# Reading the interface between a minibinder and a putative pre-16S rRNA nuclease

Our target is a putative bacterial pre-16S rRNA nuclease, with this sequence: MQAISNIIGLDIGDSRTGVSMANTIARIASPLTVIECSTVNLPDDLLKLVKEYSPVALVAGLPKGLSGQDTAQTKHIIQIVDTLKRVINLPIFTQDEANTSKQAEEELRSKGKPYRKGDIDALAATYILQDFIDSRLDNVFIDNKLTQE

And here is the 68-residue minibinder we start from: QEMSEEELRRFFRERLRRYLRERGVSLSEEEIEEIVQTMVNFTKFNFLDVDDEEDIARKFKKMVKRLQ

Folding the sequences together gives this model.
């Protein structure tokens, strides 16, 4: 039987970061919060969440072009993730994604109620984390530990 | 109408237990509370309207299927 472990998902942006969370047993991602900060200040704010929720890993969305190609935004996010890896002593995985913010916005718009831009970011982080769980978690989580591939 | 987080939990827990009972599905208490908290979070982020019974049922179905 596995112990319950939290995983945090991130949709990193220049002025906001959407945050989601799931556990390794239920495998259901949900929106958690939105960090309203620049990427320079992001490590300090993430350390607070790590202290509060004790995740065993982070998953950051890595925006790609529609054909899977790296873009300037891809390279920008890679640099931010490299900085986070030096500051946060946890595994940080990247999850290739395209159009998650558009998908989140379309879903929120379909509800017909007001929403905030931060809601888009939190839901995009939820989609990113759920995709990681559905496609990769069994491959990297062995004996209640995460292993790199 | 604004429901507190505790009121939302009770609202979704009651409905989830009814949903499970009607379908003969058994989940652990930990699994039930995870789904309940997820629904609360979706409501807080405007992804879910508590009055939209069809959407609630669709989300329950999706989450229960993931726990199989």
């Amino acid at each position: 039987m596995q112990a319950i472990s939290n995983i945090i998902g991130l949709d990193i942006g220049d002025s906001r970061t959407g945050v989601s969370m799931a556990n390794t047993i239920a495998r259901i991602a949900s929106p958690l919060t939105v960090i309203e900060c620049s990427t320079v200040n992001l490590p300090d704010d993430l350390l607070k969440l790590v202290k509060e929720y004790s995740p065993v890993a982070l998953v950051a969305g890595l925006p790609k072009g529609l054909s899977g190609q790296d873009t300037a935004q891809t390279k920008h996010i890679i640099q931010i993730v490299d900085t986070l890896k030096r500051v946060i002593n946890l595994p940080i995985f990247t999850q290739d994604e395209a159009n998650t913010s558009k998908q989140a916005e379309e879903e929120l718009r379909s509800k017909g109620k007001p929403y905030r831009k931060g809601d888009i970011d939190a839901l995009a982080a939820t989609y990113i984390l759920q995709d990681f769980i559905d496609s990769r978690l069994d491959n990297v989580f062995i004996d209640n530990k995460l292993t790199q591939e | 109408q604004e429901m507190s987080e505790e009121e939302l939990r009770r609202f979704f827990r009651e409905r989830l237990r009814r949903y499970l009972r009607e379908r003969g599905v058994s989940l652990s208490e930990e699994e039930i509370e995870e789904i309940v908290q997820t629904m609360v979070n979706f409501t807080k982020f405007n992804f879910l309207d508590v009055d939209d019974e069809e959407d609630i049922a669709r989300k329950f179905k999706k989450m229960v299927k993931r726990l199989q």

Let's walk across the site. The target offers a largely uncharged stretch, including A26, I28, S30, P31, L32 and T33, together with a helical surface bearing D119, A122 and L123. Further charges come from its E107, K111, K113 and D134. The binder meets all this with its second helix, the following loop and its third helix.

None of these binders has been made or tested, so every structure and binding effect here is a prediction. We compare each variant with the parent, meaning the best design so far, and substitutions are always in the binder.

## F42->I/F45->G/R66->N

Introduced together, F42->I/F45->G/R66->N are predicted to impair binding severely. In the parent's second helix, F42 rests on target S30 and P31, while F45 nestles among target P31, L32, T33, D119 and A122. In the third helix, R66 forms a salt bridge with target D134.

The variant cannot be placed reliably on the target. Giving up two rings and a charge is plausibly costly, but we cannot divide the blame.

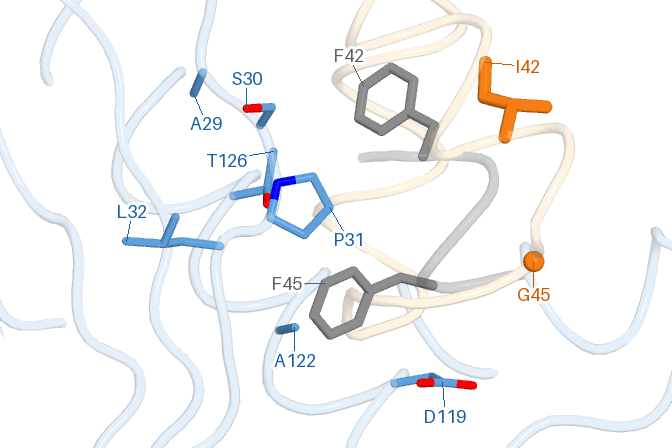
F45->G and F42->I overlaid on the parent's pose near target S30, P31 and D119, with old side chains gray, new ones orange and target residues blue. Each close-up shows one of several predicted models, with close polar atoms joined by dashes; the description keeps to bonds found in a majority of the models.

## F42->R/K44->S/L67->H

Variant F42->R/K44->S/L67->H is modelled as a badly compromised binder. The parent's K44 only grazes target R116, and its L67, near the end of the third helix, leans on target A26. No dependable complex emerges. Putting charged or polar groups at the hydrophobic positions 42 and 67 may be the trouble, though neither change is isolated.

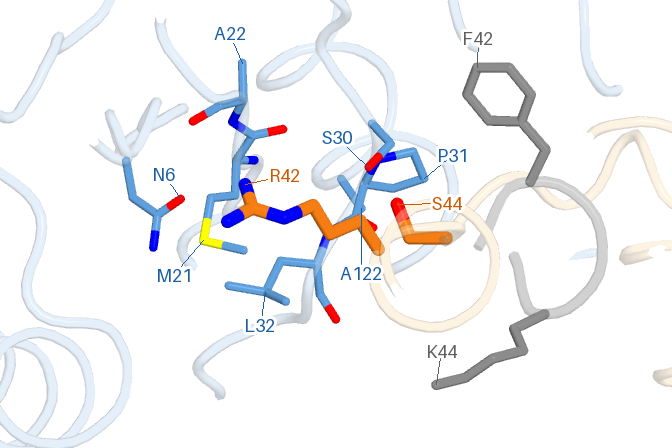
F42->R and K44->S overlaid on the parent's pose, with target S30, P31 and L32.

## F45->H

Against the parent, F45->H likely ties on predicted binding. Histidine keeps the contact with target P31 and trades the rest of phenylalanine's packing for a hydrogen bond to target D119. Nearby, binder N41 takes over from F42 in packing against target S30. Perhaps a flat, polar ring recovers through hydrogen bonding what it gives up in surface. With a tie, we keep the parent.

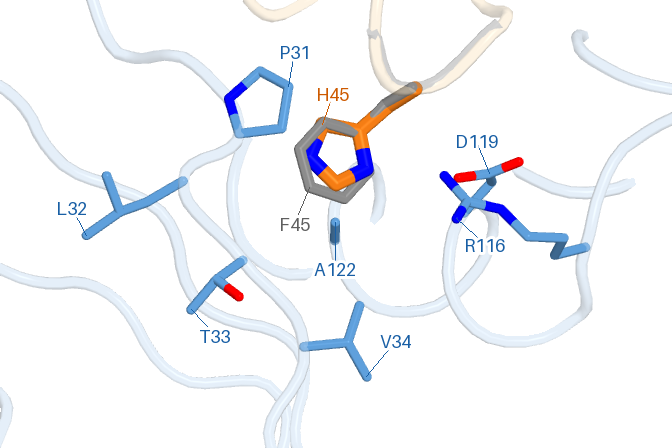
F45->H among target P31, L32, T33 and D119.

## F42->G/F45->W/K59->R

The predicted consequence of F42->G/F45->W/K59->R is weakened binding. Glycine removes the side chain lying on target S30 and P31, and it tends to loosen helices. Tryptophan needs more room than F45, and arginine retains the positive charge that K59 holds near target K111. Any of these could matter, and the variant's placement is too uncertain to tell us which.

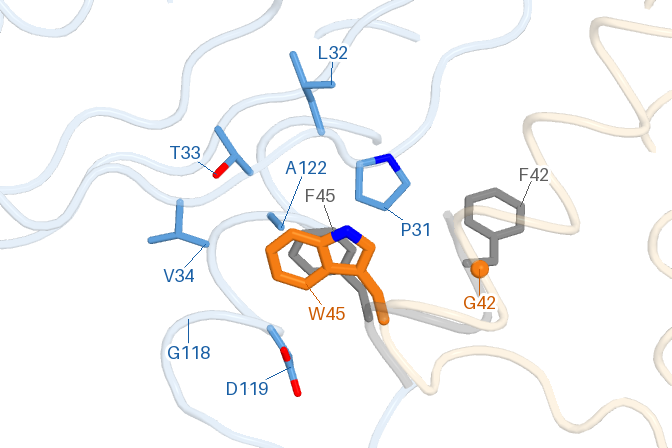
F45->W and F42->G beside target P31, T33, D119 and A122.

## F42->N

The F42->N variant keeps its predicted affinity. Where phenylalanine lies against target S30 and P31, asparagine merely brushes P31. We can infer that this ring is dispensable in the starting design, a reminder that a visible contact need not contribute much. The parent stays.

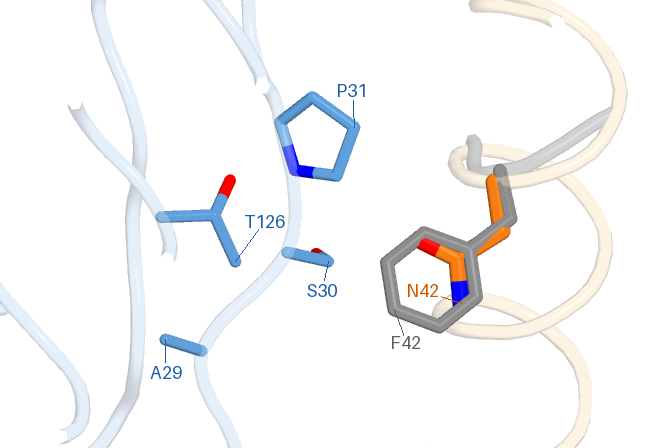
F42->N with target A29, S30, P31 and T126.

## F45->N

Introduced alone, F45->N gives a lower computed affinity. The broad contact from target P31 through to A122 gives way to no well-defined arrangement. Asparagine can donate a hydrogen bond, as histidine does, so that ability alone seems insufficient here. The ring probably matters.

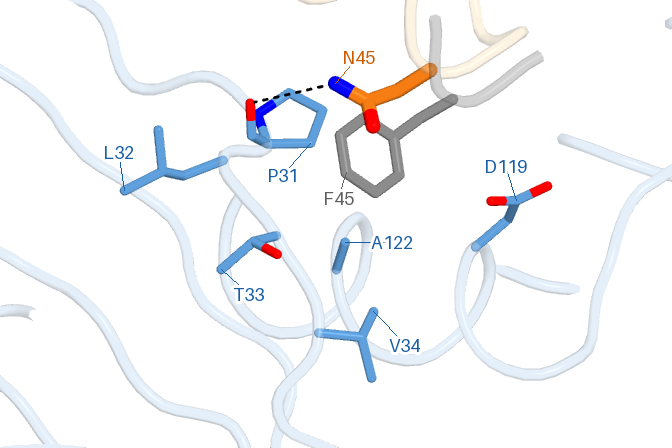
F45->N facing target P31, L32, D119 and A122.

## N46->G

In this binder, N46->G is expected to impair binding. We are now in the loop after the second helix, where N46 donates a hydrogen bond to target D119. Glycine removes the amide and makes the loop more flexible. Either might explain the loss, but we have no trustworthy complex to inspect.

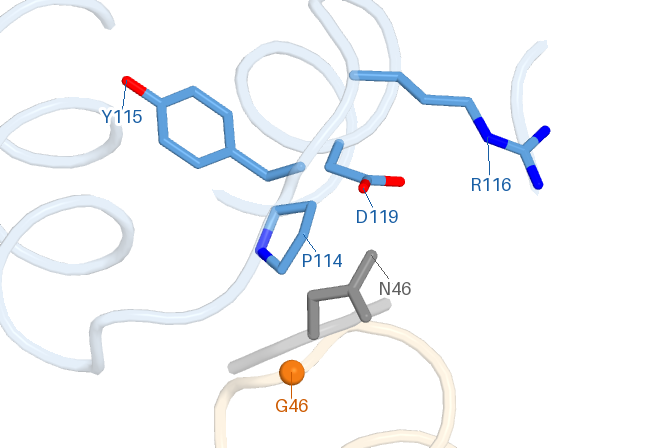
N46->G near target P114, Y115, R116 and D119.

## F45->M

Variant F45->M behaves in the predictions as a compromised binder, with no settled position on the target. Methionine is hydrophobic and fairly close to phenylalanine in size, but flexible. That suggests the surface around target P31 and A122 prefers a rigid, flat face to hydrophobic bulk alone.

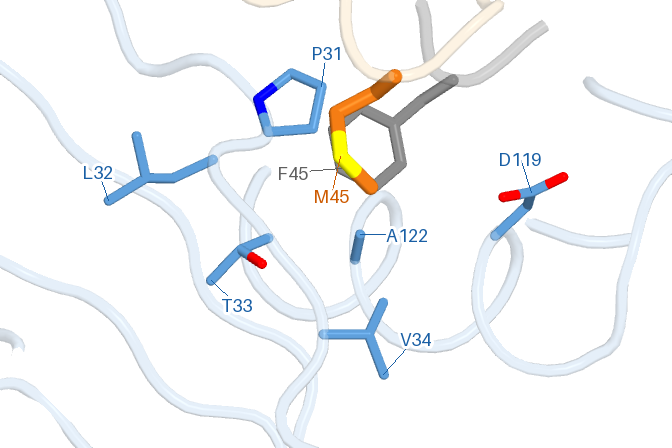
F45->M among target P31, L32, T33 and A122.

## E5->D/S26->K/N46->G

Against the parent, E5->D/S26->K/N46->G likely loses on predicted binding. Neither E5, in the binder's first helix, nor S26, in a loop, touches the target consistently, while N46 again surrenders the amide that bonds to target D119. The new contacts are uncertain. Since N46->G loses by itself, it may be explanation enough.

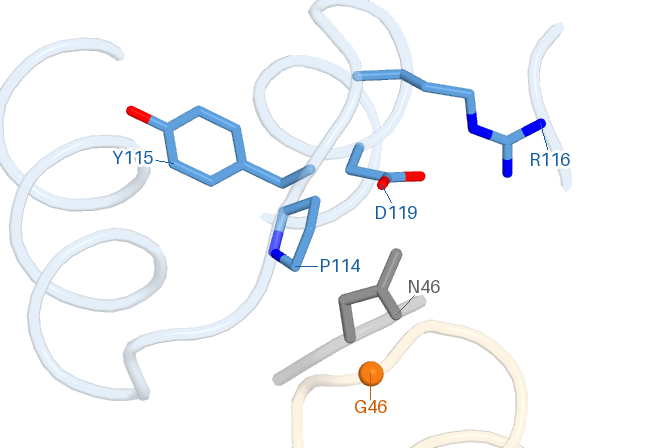
The N46->G substitution of this variant, with target Y115, R116 and D119.

## F45->K

The computed consequence of F45->K is greatly weakened binding. You might imagine lysine pairing with target D119, but no convincing bound arrangement appears. A flexible, charged chain is probably a poor replacement for a ring against target P31, L32 and A122, where it would have to shed water.

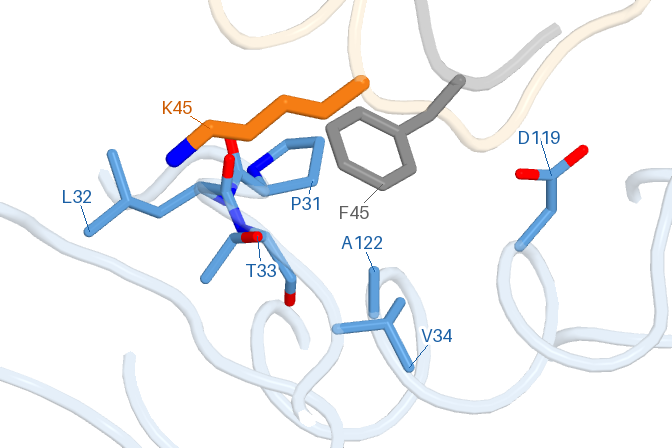
F45->K overlaid on the parent's pose near target P31, L32, D119 and A122.

## N41->I

The N41->I variant is predicted to lose affinity. From the second helix, N41 hydrogen bonds to target S30 and to the backbone of target P31, and also rests against that proline. Isoleucine's side chain cannot make such bonds. Although the variant's placement is unresolved, a reasonable inference is that it leaves those polar groups without a partner.

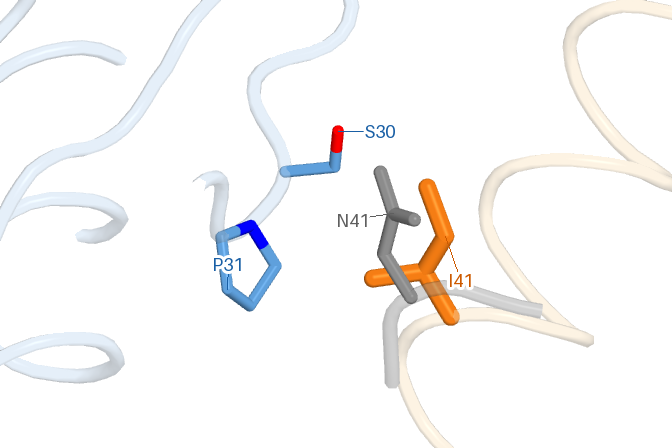
N41->I beside target S30 and P31.

## N46->D

Introduced into the binder, N46->D gives a reduced predicted affinity. Aspartate has nearly asparagine's shape, but replaces the donor facing target D119 with a negative charge. We get no reliable structure, so repulsion remains an inference. What aspartate and glycine share is that neither supplies the side-chain donor.

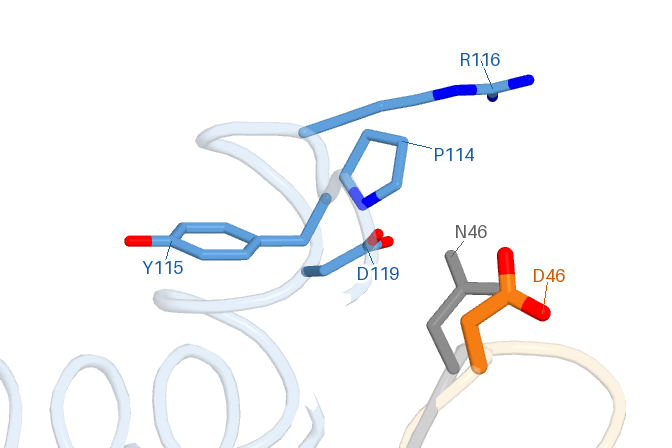
N46->D near target P114, R116 and D119.

## T38->W

In this binder, T38->W has essentially no effect on predicted binding. T38, on the second helix, sits against target S30. Tryptophan keeps that contact, reaches target I28 and hydrogen bonds to the backbone of target A29, while binder F42 picks up target T126. The contacts do not explain why this richer interface only ties, and the substitution is left behind.

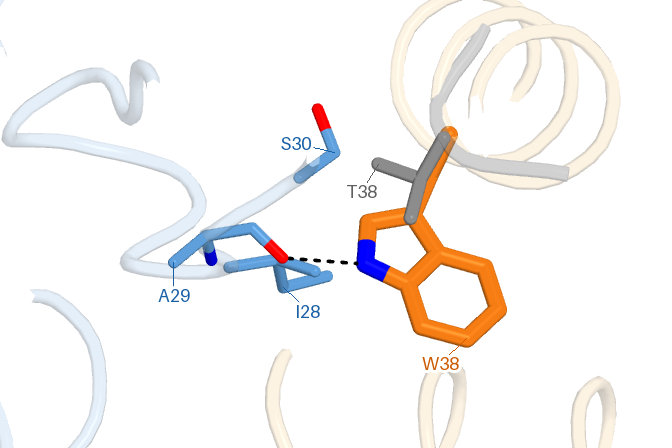
T38->W with target I28, A29 and S30.

## F42->I/F45->W/M63->K

Variant F42->I/F45->W/M63->K is modelled as a poorer binder, without a clear docking position. Besides altering both rings that meet target P31, it puts a charge on the third helix where M63 touches hydrophobic target I28. Tryptophan at 45 has now appeared in two losing variants, but always in company, so we cannot single it out.

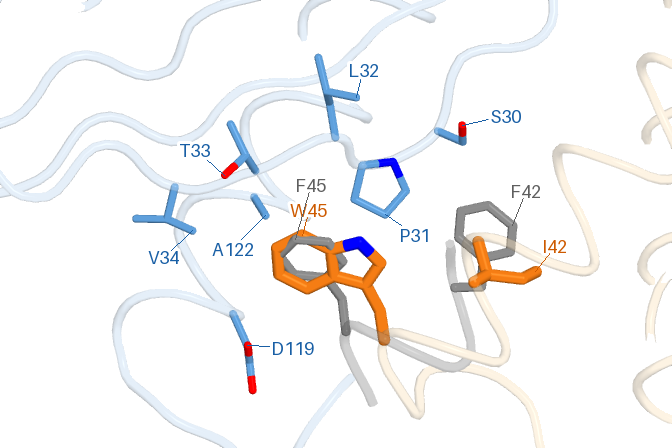
F45->W and F42->I near target S30, P31, L32 and D119.

## F47->V

Against the parent, F47->V likely wins on predicted binding, and by a wide margin. In the binder's loop, F47 lies against target E107 and L123. Valine keeps L123, lets go of E107, and its backbone gains a hydrogen bond to target K111.

Valine's side chain has no polar group to offer, so the benefit is presumably indirect: a smaller hydrophobic residue may let the loop settle where its backbone can reach the lysine. This variant becomes our parent.

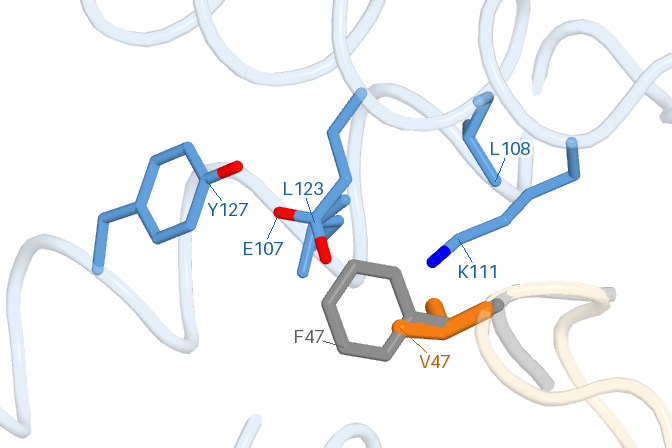
F47->V among target E107, L108, K111 and L123.

## T38->I

The predicted consequence of T38->I is strengthened binding. In the new parent, T38 only skims target I28 and S30, whereas isoleucine packs against I28. It keeps threonine's branched shape while exchanging the hydroxyl for hydrocarbon, which plausibly suits that neighbor.

Remember that tryptophan also reaches target I28 and only ties. Compact fit may be the difference, but the two have different parents. We carry T38->I forward alongside F47->V.

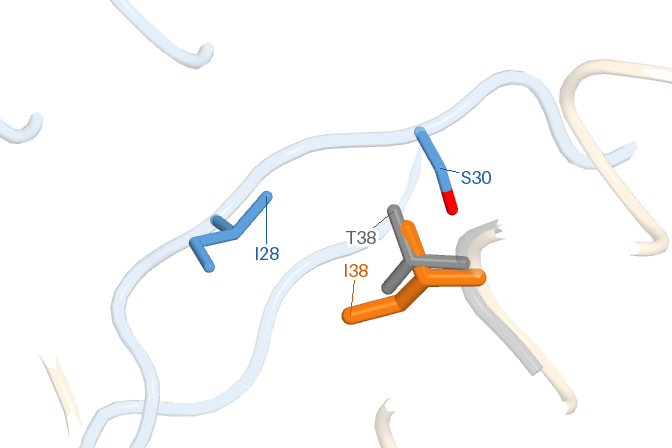
T38->I beside target I28 and S30.

## S26->R/V50->P/F60->M

The S26->R/V50->P/F60->M variant gains predicted affinity. Binder positions 26 and 50 lie in loops and 60 in the third helix, and none makes lasting contact with the target before or after. So the contacts do not explain the gain. Proline might stiffen the loop that carries N46 and V47, but we cannot credit any one substitution. All three are kept.

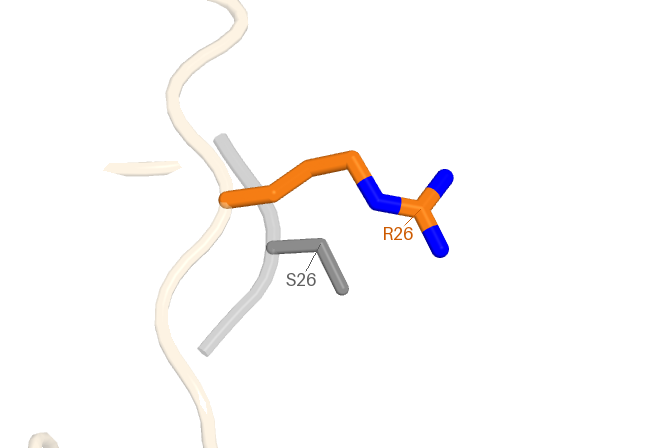
S26->R, with no target residue near enough to be drawn.

## S26->R/T38->I/F47->V/V50->P/F60->M together

That brings us to the best design overall, predicted to bind far better than the start, with a confidently modelled interface: QEMSEEELRRFFRERLRRYLRERGVRLSEEEIEEIVQIMVNFTKFNVLDPDDEEDIARKMKKMVKRLQ

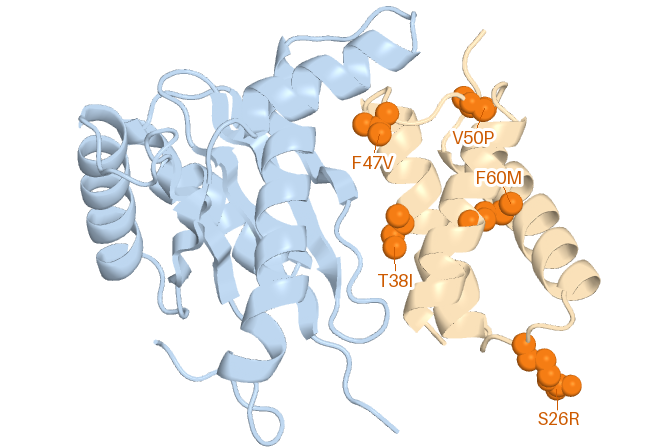
The whole final complex, with the target pale blue, the binder pale orange and the side chains that differ from the start as orange spheres.

So what does this target want from a binder? At the center, the predictions favor a flat ring at binder position 45, against target P31, L32, T33, D119 and A122. Phenylalanine serves, and histidine does about as well. Around it, they favor asparagine at 41, for target S30 and P31, and at 46, for target D119.

On either side, they favor compact, branched hydrophobic residues: isoleucine at 38 against target I28, and valine at 47 against target L123, with its backbone bonded to target K111. Position 42 looks more forgiving, at least toward asparagine.

The final binder also retains salt bridges from its D49, D55 and R66 to target K113, K111 and D134, respectively. Its E34 hydrogen bonds to target N23, and its M63 and L67 cover target I28 and A26. None of these is varied alone, so their importance remains open.

As for what to avoid, the predictions argue against asparagine, methionine or especially lysine at 45, isoleucine at 41, and glycine or aspartate at 46. They favor preserving the central ring and its neighboring hydrogen bonds, then choosing the side chains around them for fit rather than bulk.